Q: What is the target?

A: A TetR-family transcriptional regulator from Actinomycetes, possibly just one domain of it.

Q: Here is the target sequence: MTETDRPLRADARRNRARVLEVAQQVFETEGLAVPVDEVAKRAGVGIGTVYRHFPTKEALLEAILISRVEGLVADAQALADAPEPGPAFFGFVVRMVRNVVGNKALGEALASSGRDPVEVLGSAHTELRAAQDHLLARAQQAGAVRADVTGADLKAIIVGIIAAERHVDGEPGRLGSIMIESLRA

And the starting binder: MSEEDKEENGDNSEEEKERRREILIVFLLVLIESIKYLIEKIIKVIEKLKKSKDPESREFYIERLEELIEELIHAIKLFARIAKEAKRASR

Predicted structure:
């Protein structure tokens, strides 16, 4: 029993991870309308196996959101003791904006299903906020970021950048660059 | 001390002031979009609260609404600070 359970659990974890990885890539490049059947096909995993891991498309989308935010948390934690806190903070902000842009449609899809994205993220949301606050504080202590910007202000700015993308003509990422200049000390 | 004041009033100082004005104007536009988004979210949460019948769901939506209102207040206060900053930069 135990020996049989261990190989099956390892296979199940590998299948789940493969489906999740493929789904992230497919939805990022082709959009959220791609059916779960197509994700299964590209992952080389039977559709029944996908539904055992993700009983609904919403469950798959939730797992993708959590995975993306966990990646941002890991990135921020890896920068926690960076020797140049200013560049570390600004680089992280750019990466976070790109992640949130990629998650906007995902967040709206989850909201229409009745689940709040903040609820879905759970501890990942709290961990991200703590990691952001740490990077911000270090950058402010180093004199790279204006001292009068709080973590709550940073959230309002990032939300606004994502919402404002339709009002900015020109190269992608221009708003990220302007935000960096607005936050400099 | 007066040398630093002269540098601030020179040609580089004027270019820097103009750059600051542009940055602050874009900042204000970004904050308007944030405020609009938060108001839209608040409206959606109110709609869900009106449809909720069980006490646990209603409590969740009330707490969510309180959080969104705090975020809106923060965004408005930040807008006011940046608007003051932009007003000083326009002189």
């Amino acid at each position: 029993m135990t020996e049989t359970d261990r190989p099956l659990r390892a296979d199940a974890r590998r299948n789940r991870a493969r489906v999740l990885e493929v789904a992230q890539q497919v939805f990022e490049t082709e959009g959220l309308a791609v059916p779960v059947d197509e994700v299964a096909k590209r992952a080389g995993v039977g559709i029944g196996t996908v539904y055992r891991h993700f009983p609904t498309k919403e469950a798959l989308l939730e797992a993708i959101l959590i995975s993306r935010v966990e990646g941002l948390v890991a990135d921020a934690q890896a920068l926690a003791d960076a020797p140049e806190p200013g560049p570390a903070f600004f680089g992280f902000v750019v990466r976070m904006v790109r992640n949130v842009v990629g998650n906007k449609a995902l967040g709206e899809a989850l909201a229409s299903s009745g689940r709040d994205p903040v609820e879905v993220l759970g501890s990942a949301h709290t961990e991200l906020r703590a990691a952001q606050d740490h990077l911000l504080a270090r950058a402010q202590q180093a004199g790279a970021v204006r001292a009068d910007v709080t973590g709550a202000d940073l959230k309002a700015i990032i939300v606004g950048i994502i919402a404002a993308e339709r009002h900015v003509d020109g190269e992608p990422g221009r708003l990220g660059s302007i935000m960096i200049e607005s936050l400099r000390a | 001390m007066s040398e630093e004041d002269k540098e601030e009033n020179g040609d580089n100082s004027e270019e820097e002031k103009e750059r600051r004005r542009e940055i602050l104007i874009v900042f204000l536009l970004v904050l308007i979009e944030s405020i609009k988004y938060l108001i839209e979210k608040i409206i959606k949460v109110i709609e869900k609260l009106k449809k909720s019948k069980d006490p646990e769901s209603r409590e969740f939506y009330i707490e969510r609404l309180e959080e969104l209102i705090e975020e809106l207040i923060h965004a408005i206060k930040l807008f006011a600070r940046i608007a003051k900053e932009a007003k000083r930069a326009s002189r």

Where do they meet?

A: Two binder helices lie against a mostly helical site, centred on target residues A152 to A164 and flanked by the stretches around D116 and S182. All structures and outcomes here come from computational prediction, not measurement. Each design is compared with the parent sequence, meaning the best so far.

Q: True or false: S34R/R64M is predicted to bind less tightly than the parent sequence.

A: True, far less tightly, and no reliable complex emerges. S34, on the first helix, hydrogen-bonds to the backbone of target A156, where arginine may be too bulky. On the second helix, methionine cannot keep R64's salt bridge to target D116. Either swap could be responsible.

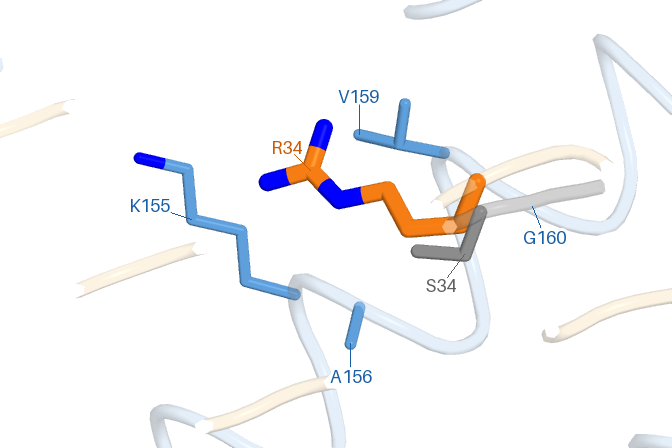
S34R beside target A156, V159 and G160, with the old side chain gray, the new one orange and target residues blue. Throughout, dashed lines are the polar contacts of just the one model drawn; the discussion ignores those that don't recur across predictions.

Q: Weaker or stronger: the binder with S34P/R81N?

A: Much weaker in the prediction, with no dependable placement. Proline lacks serine's hydroxyl and tends to kink helices, while asparagine lacks the charge for R81's salt bridges to target D148 and D153.

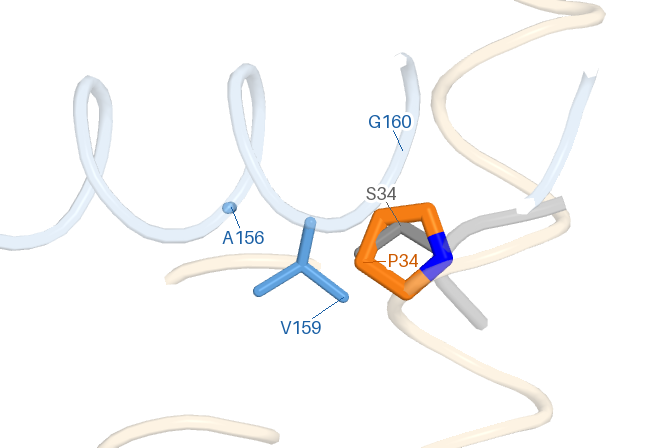
S34P beside target A156, V159 and G160.

Q: Pick the right word for V30A/K44E: stronger or weaker?

A: Weaker, by a wide predicted margin, and its position is uncertain. V30 nestles against target G160 and I161, a space alanine probably underfills. K44 has no steady target contact, though its charge reversal could still matter.

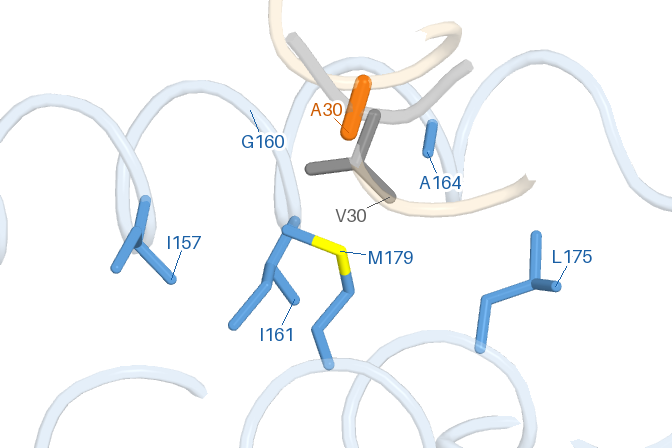
V30A near target I157, G160 and I161.

Q: True or false: Y37R/F60Y should bind less tightly than the parent sequence.

A: True, as modelled. R37 still touches target V159, but a charged side chain may suit that nonpolar spot less than a ring does. F60 rests against target D116 and E119, whereas Y60 hydrogen-bonds to D116. The new bond does not rescue the pair.

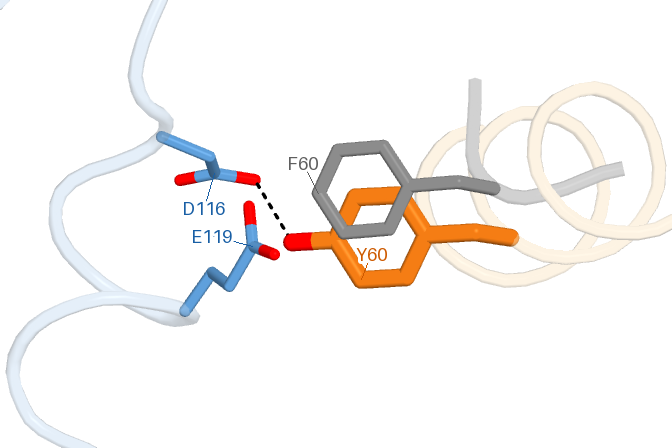
F60Y beside target D116 and E119.

Q: Is F60T/L78F weaker or stronger?

A: Neither; predicted binding is about equal. T60 loses steady contact with the target, while F78 covers target D153 and I157 as leucine does. Binder L31 and E33 gain contacts with target A156 and G160, respectively. The ring at 60 may be dispensable, or the gains may offset its loss. The parent sequence stays.

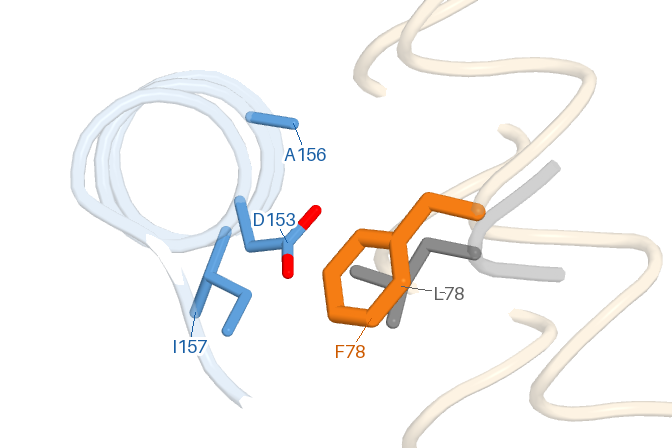
L78F beside target D153, A156 and I157.

Q: Which word fits V26Q/E33G, stronger or weaker?

A: Weaker, by prediction. Q26 keeps valine's contact with target I178, but puts a polar group against a hydrophobic one. E33 lies against target A164, whereas G33 only grazes target G160 and A163. Glycine may also loosen the first helix.

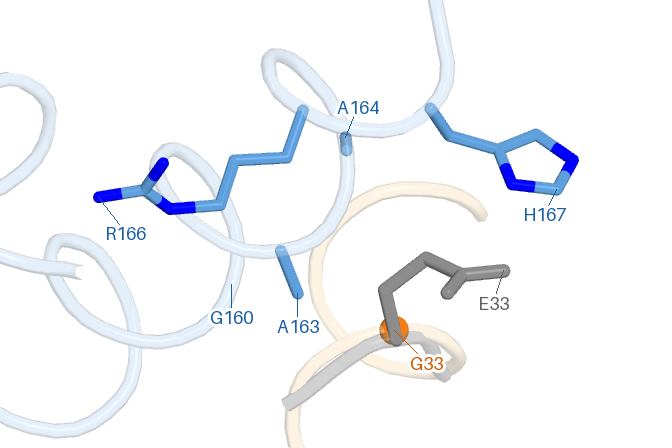
E33G near target G160, A163 and A164.

Q: True or false: K48H/H74W is expected to bind less tightly than the parent sequence.

A: True, far less tightly, with no trustworthy docking. K48 only brushes target G114, while H74 sits against target A152. Tryptophan may be too large there, though the swaps are not tested separately.

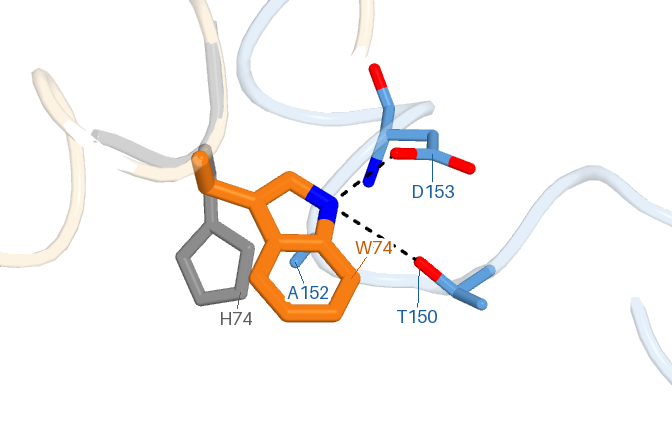
H74W beside target T150, A152 and D153.

Q: Weaker or stronger with V30A/Y37Q?

A: Predicted to be much weaker, with no convincing complex. Alanine shrinks the side chain facing target G160 and I161, and glutamine removes the ring from target V159. Both designs containing V30A fall sharply, which points to that swap without isolating it.

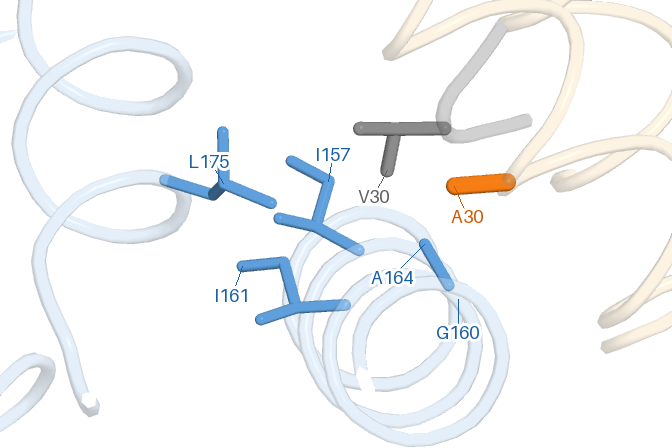
V30A near target G160, I161 and A164.

Q: Pick the word for I23L/S34T: stronger or weaker?

A: Stronger, as computed, so it becomes the parent sequence. L23 keeps isoleucine's contacts with target E181 and S182. T34 retains the hydrogen bond to target A156's backbone, adds one to G160's, and fits against A156 and V159. Threonine plausibly helps by adding a methyl while keeping the hydroxyl, though I23L may contribute. Binder F27 also shifts from target S182 to L183, and binder L78 loses touch with target I157.

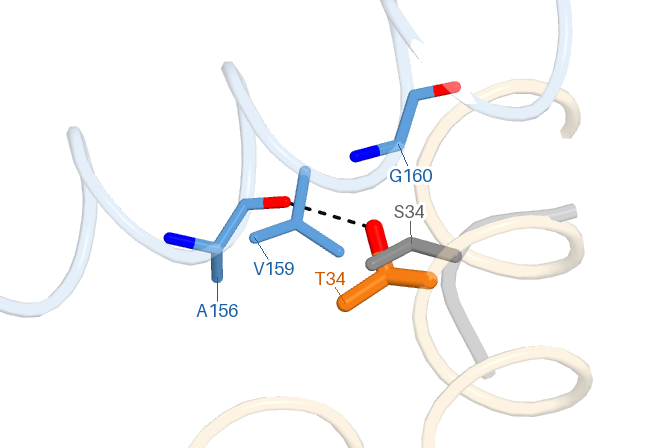
S34T beside target A156, V159 and G160.

Q: True or false: E71F/R81E is predicted to bind less tightly than this new parent sequence.

A: True. F71 spreads over target K155, A156 and V159 but gives up the salt bridge to K155. E81 loses arginine's links to target D148 and D153, and may be repelled by those acids. A new salt bridge from binder K41 to target D116 does not make up the difference.

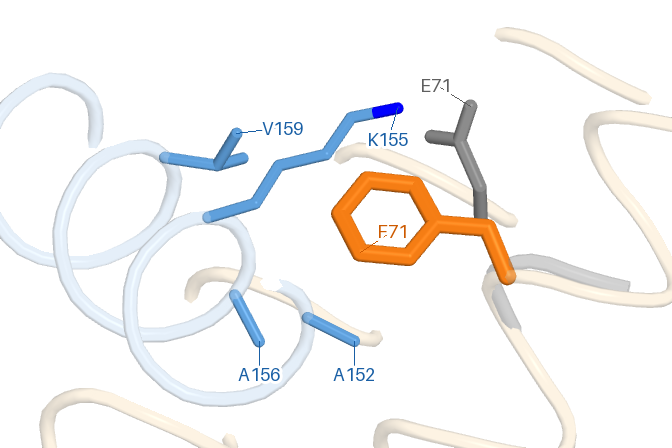
E71F beside target K155, A156 and V159.

Q: Weaker or stronger: L23M/T34N?

A: Far weaker in the prediction. M23 keeps the contacts with target E181 and S182. N34 still touches target A156 and V159 but loses threonine's backbone hydrogen bonds, suggesting that a short hydroxyl side chain fits better than an amide. Binder F27 and E33 also lose contact with target L183 and G160, respectively.

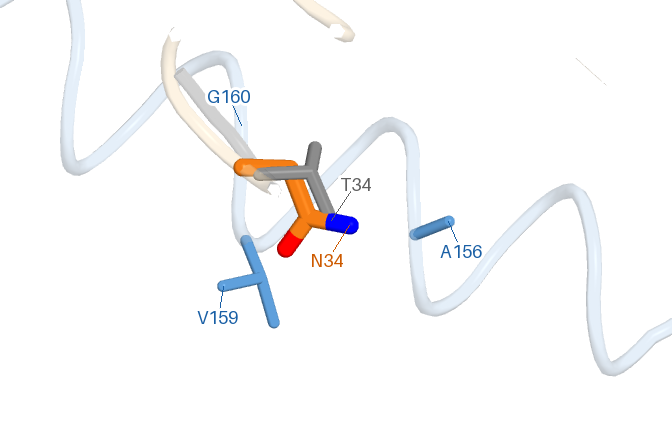
T34N beside target A156, V159 and G160.

Q: Stronger or weaker for M1P/F27L?

A: Stronger, by prediction, and both swaps carry forward into the parent sequence. Position 1, in a loop, makes no steady target contact either way. F27 touches target I157, M179 and L183, and L27 only I157, but binder V30 and L78 now reach I157 too. The smaller side chain may let the helices settle closer, although F27L is not tested alone.

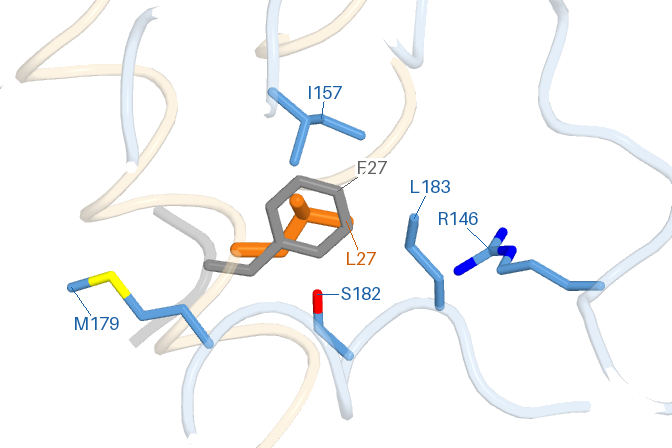
F27L near target I157, M179 and L183.

Q: True or false: E33A/E56K should bind less tightly than the parent sequence.

A: False; modelled binding is roughly equal, so neither swap is kept. A33 holds on to target G160 but loses A164, and position 56 stays clear of the target. Small gains appear elsewhere, including binder L27 against target M179. Position 33 seems not to need a charge, and alanine, unlike glycine, favors a helix.

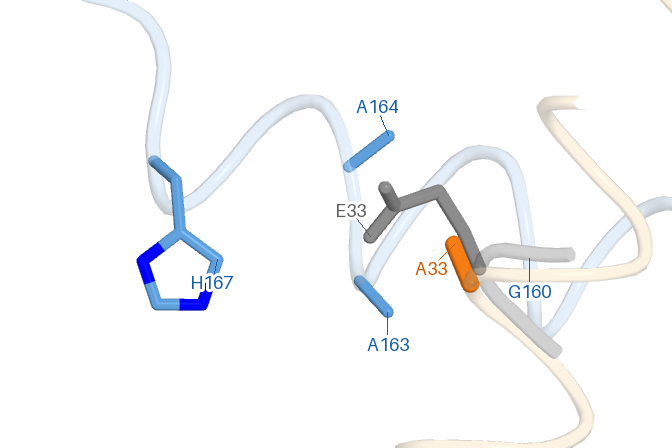
E33A near target G160, A163 and A164.

Q: Is the binder weaker or stronger with K41H/E71K?

A: Weaker, as predicted. K41 only skims target D116 and P117, and H41 has no steady contact. K71 loses the salt bridge to target K155 and brings a like charge near it. Both designs that remove E71 fare worse, suggesting that the acid matters.

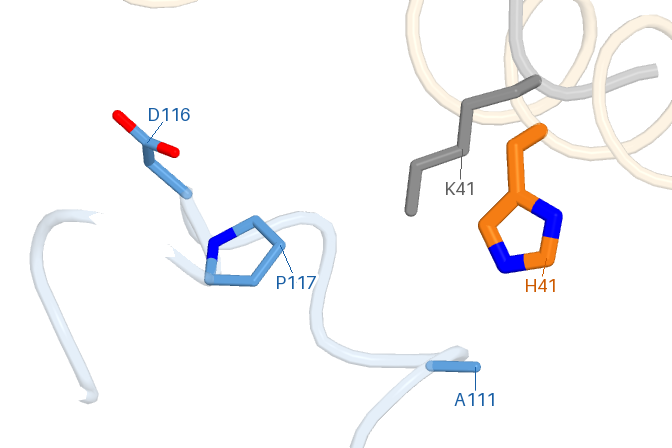
K41H near target D116 and P117.

Q: Pick the word for E4P/V26L: stronger or weaker?

A: Neither; the prediction is about level, and the parent sequence stays. Position 4 is in a loop with no steady target contact. L26 meets target M179 as valine now does. Binder L31 gains contact with target A156 and I157, while binder V30 loses I157.

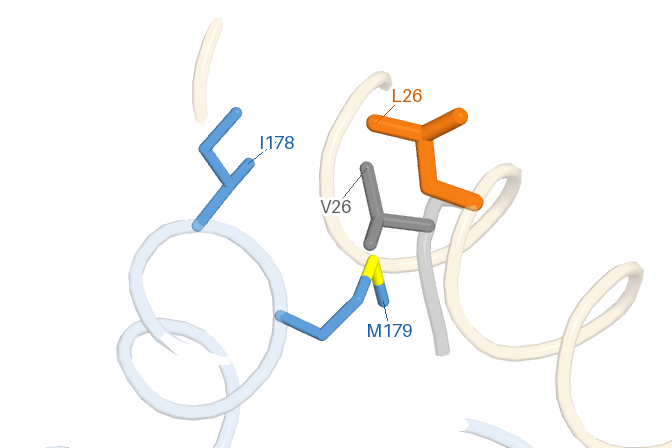
V26L beside target I178 and M179.

Q: True or false: R19K/V26L is expected to bind less tightly than the parent sequence.

A: False; it is roughly equal, and is not carried forward. Neither residue at 19 holds a target contact, and L26 again meets target M179. Binder R20 gains a hydrogen bond to target S182's backbone, while binder V30 again loses target I157. Valine and leucine look interchangeable at 26.

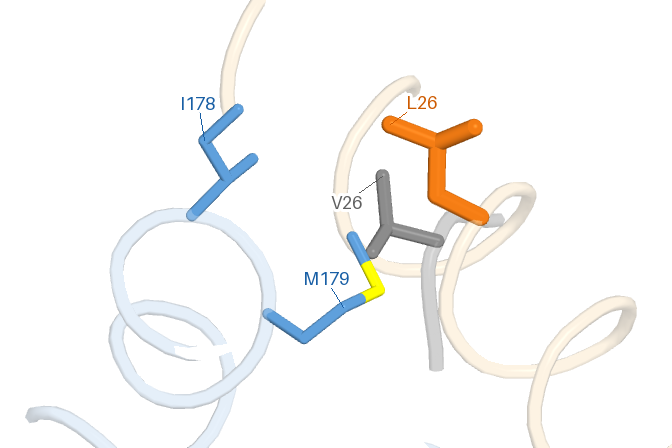
V26L near target I178 and M179.

Q: Which design is best overall?

A: The one carrying M1P/I23L/F27L/S34T, which has a confidently modelled interface and is predicted to bind far more tightly than the start: PSEEDKEENGDNSEEEKERRRELLIVLLLVLIETIKYLIEKIIKVIEKLKKSKDPESREFYIERLEELIEELIHAIKLFARIAKEAKRASR

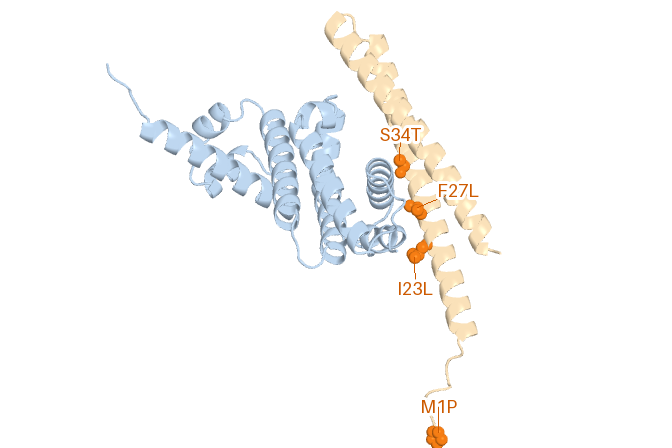
The final complex, with the target pale blue, the binder pale orange and side chains that differ from the start as orange spheres.

Q: What does this target want from a binder?

A: The predictions favor a close-fitting, largely aliphatic face on the first helix: L23 against target E181 and S182, valine or leucine at 26 against M179, L27 against I157, and V30 against I157, G160 and I161. They favor threonine at 34, bonding to the target backbone at A156 and G160, with Y37 covering target V159.

On the second helix, they favor complementary charges: R64 for target D116, E71 for K155, R81 for D153 and E85 for R146. H74 fits against target A152, and a hydrophobic residue at 78 against I157. Positions 33 and 60 appear more forgiving.

Since the swaps come in pairs, the cautions are inferences. The predictions argue against arginine, proline or asparagine at 34, alanine at 30, glutamine at 26, glycine at 33, tryptophan at 74, and removing or reversing the charges at 64, 71 and 81.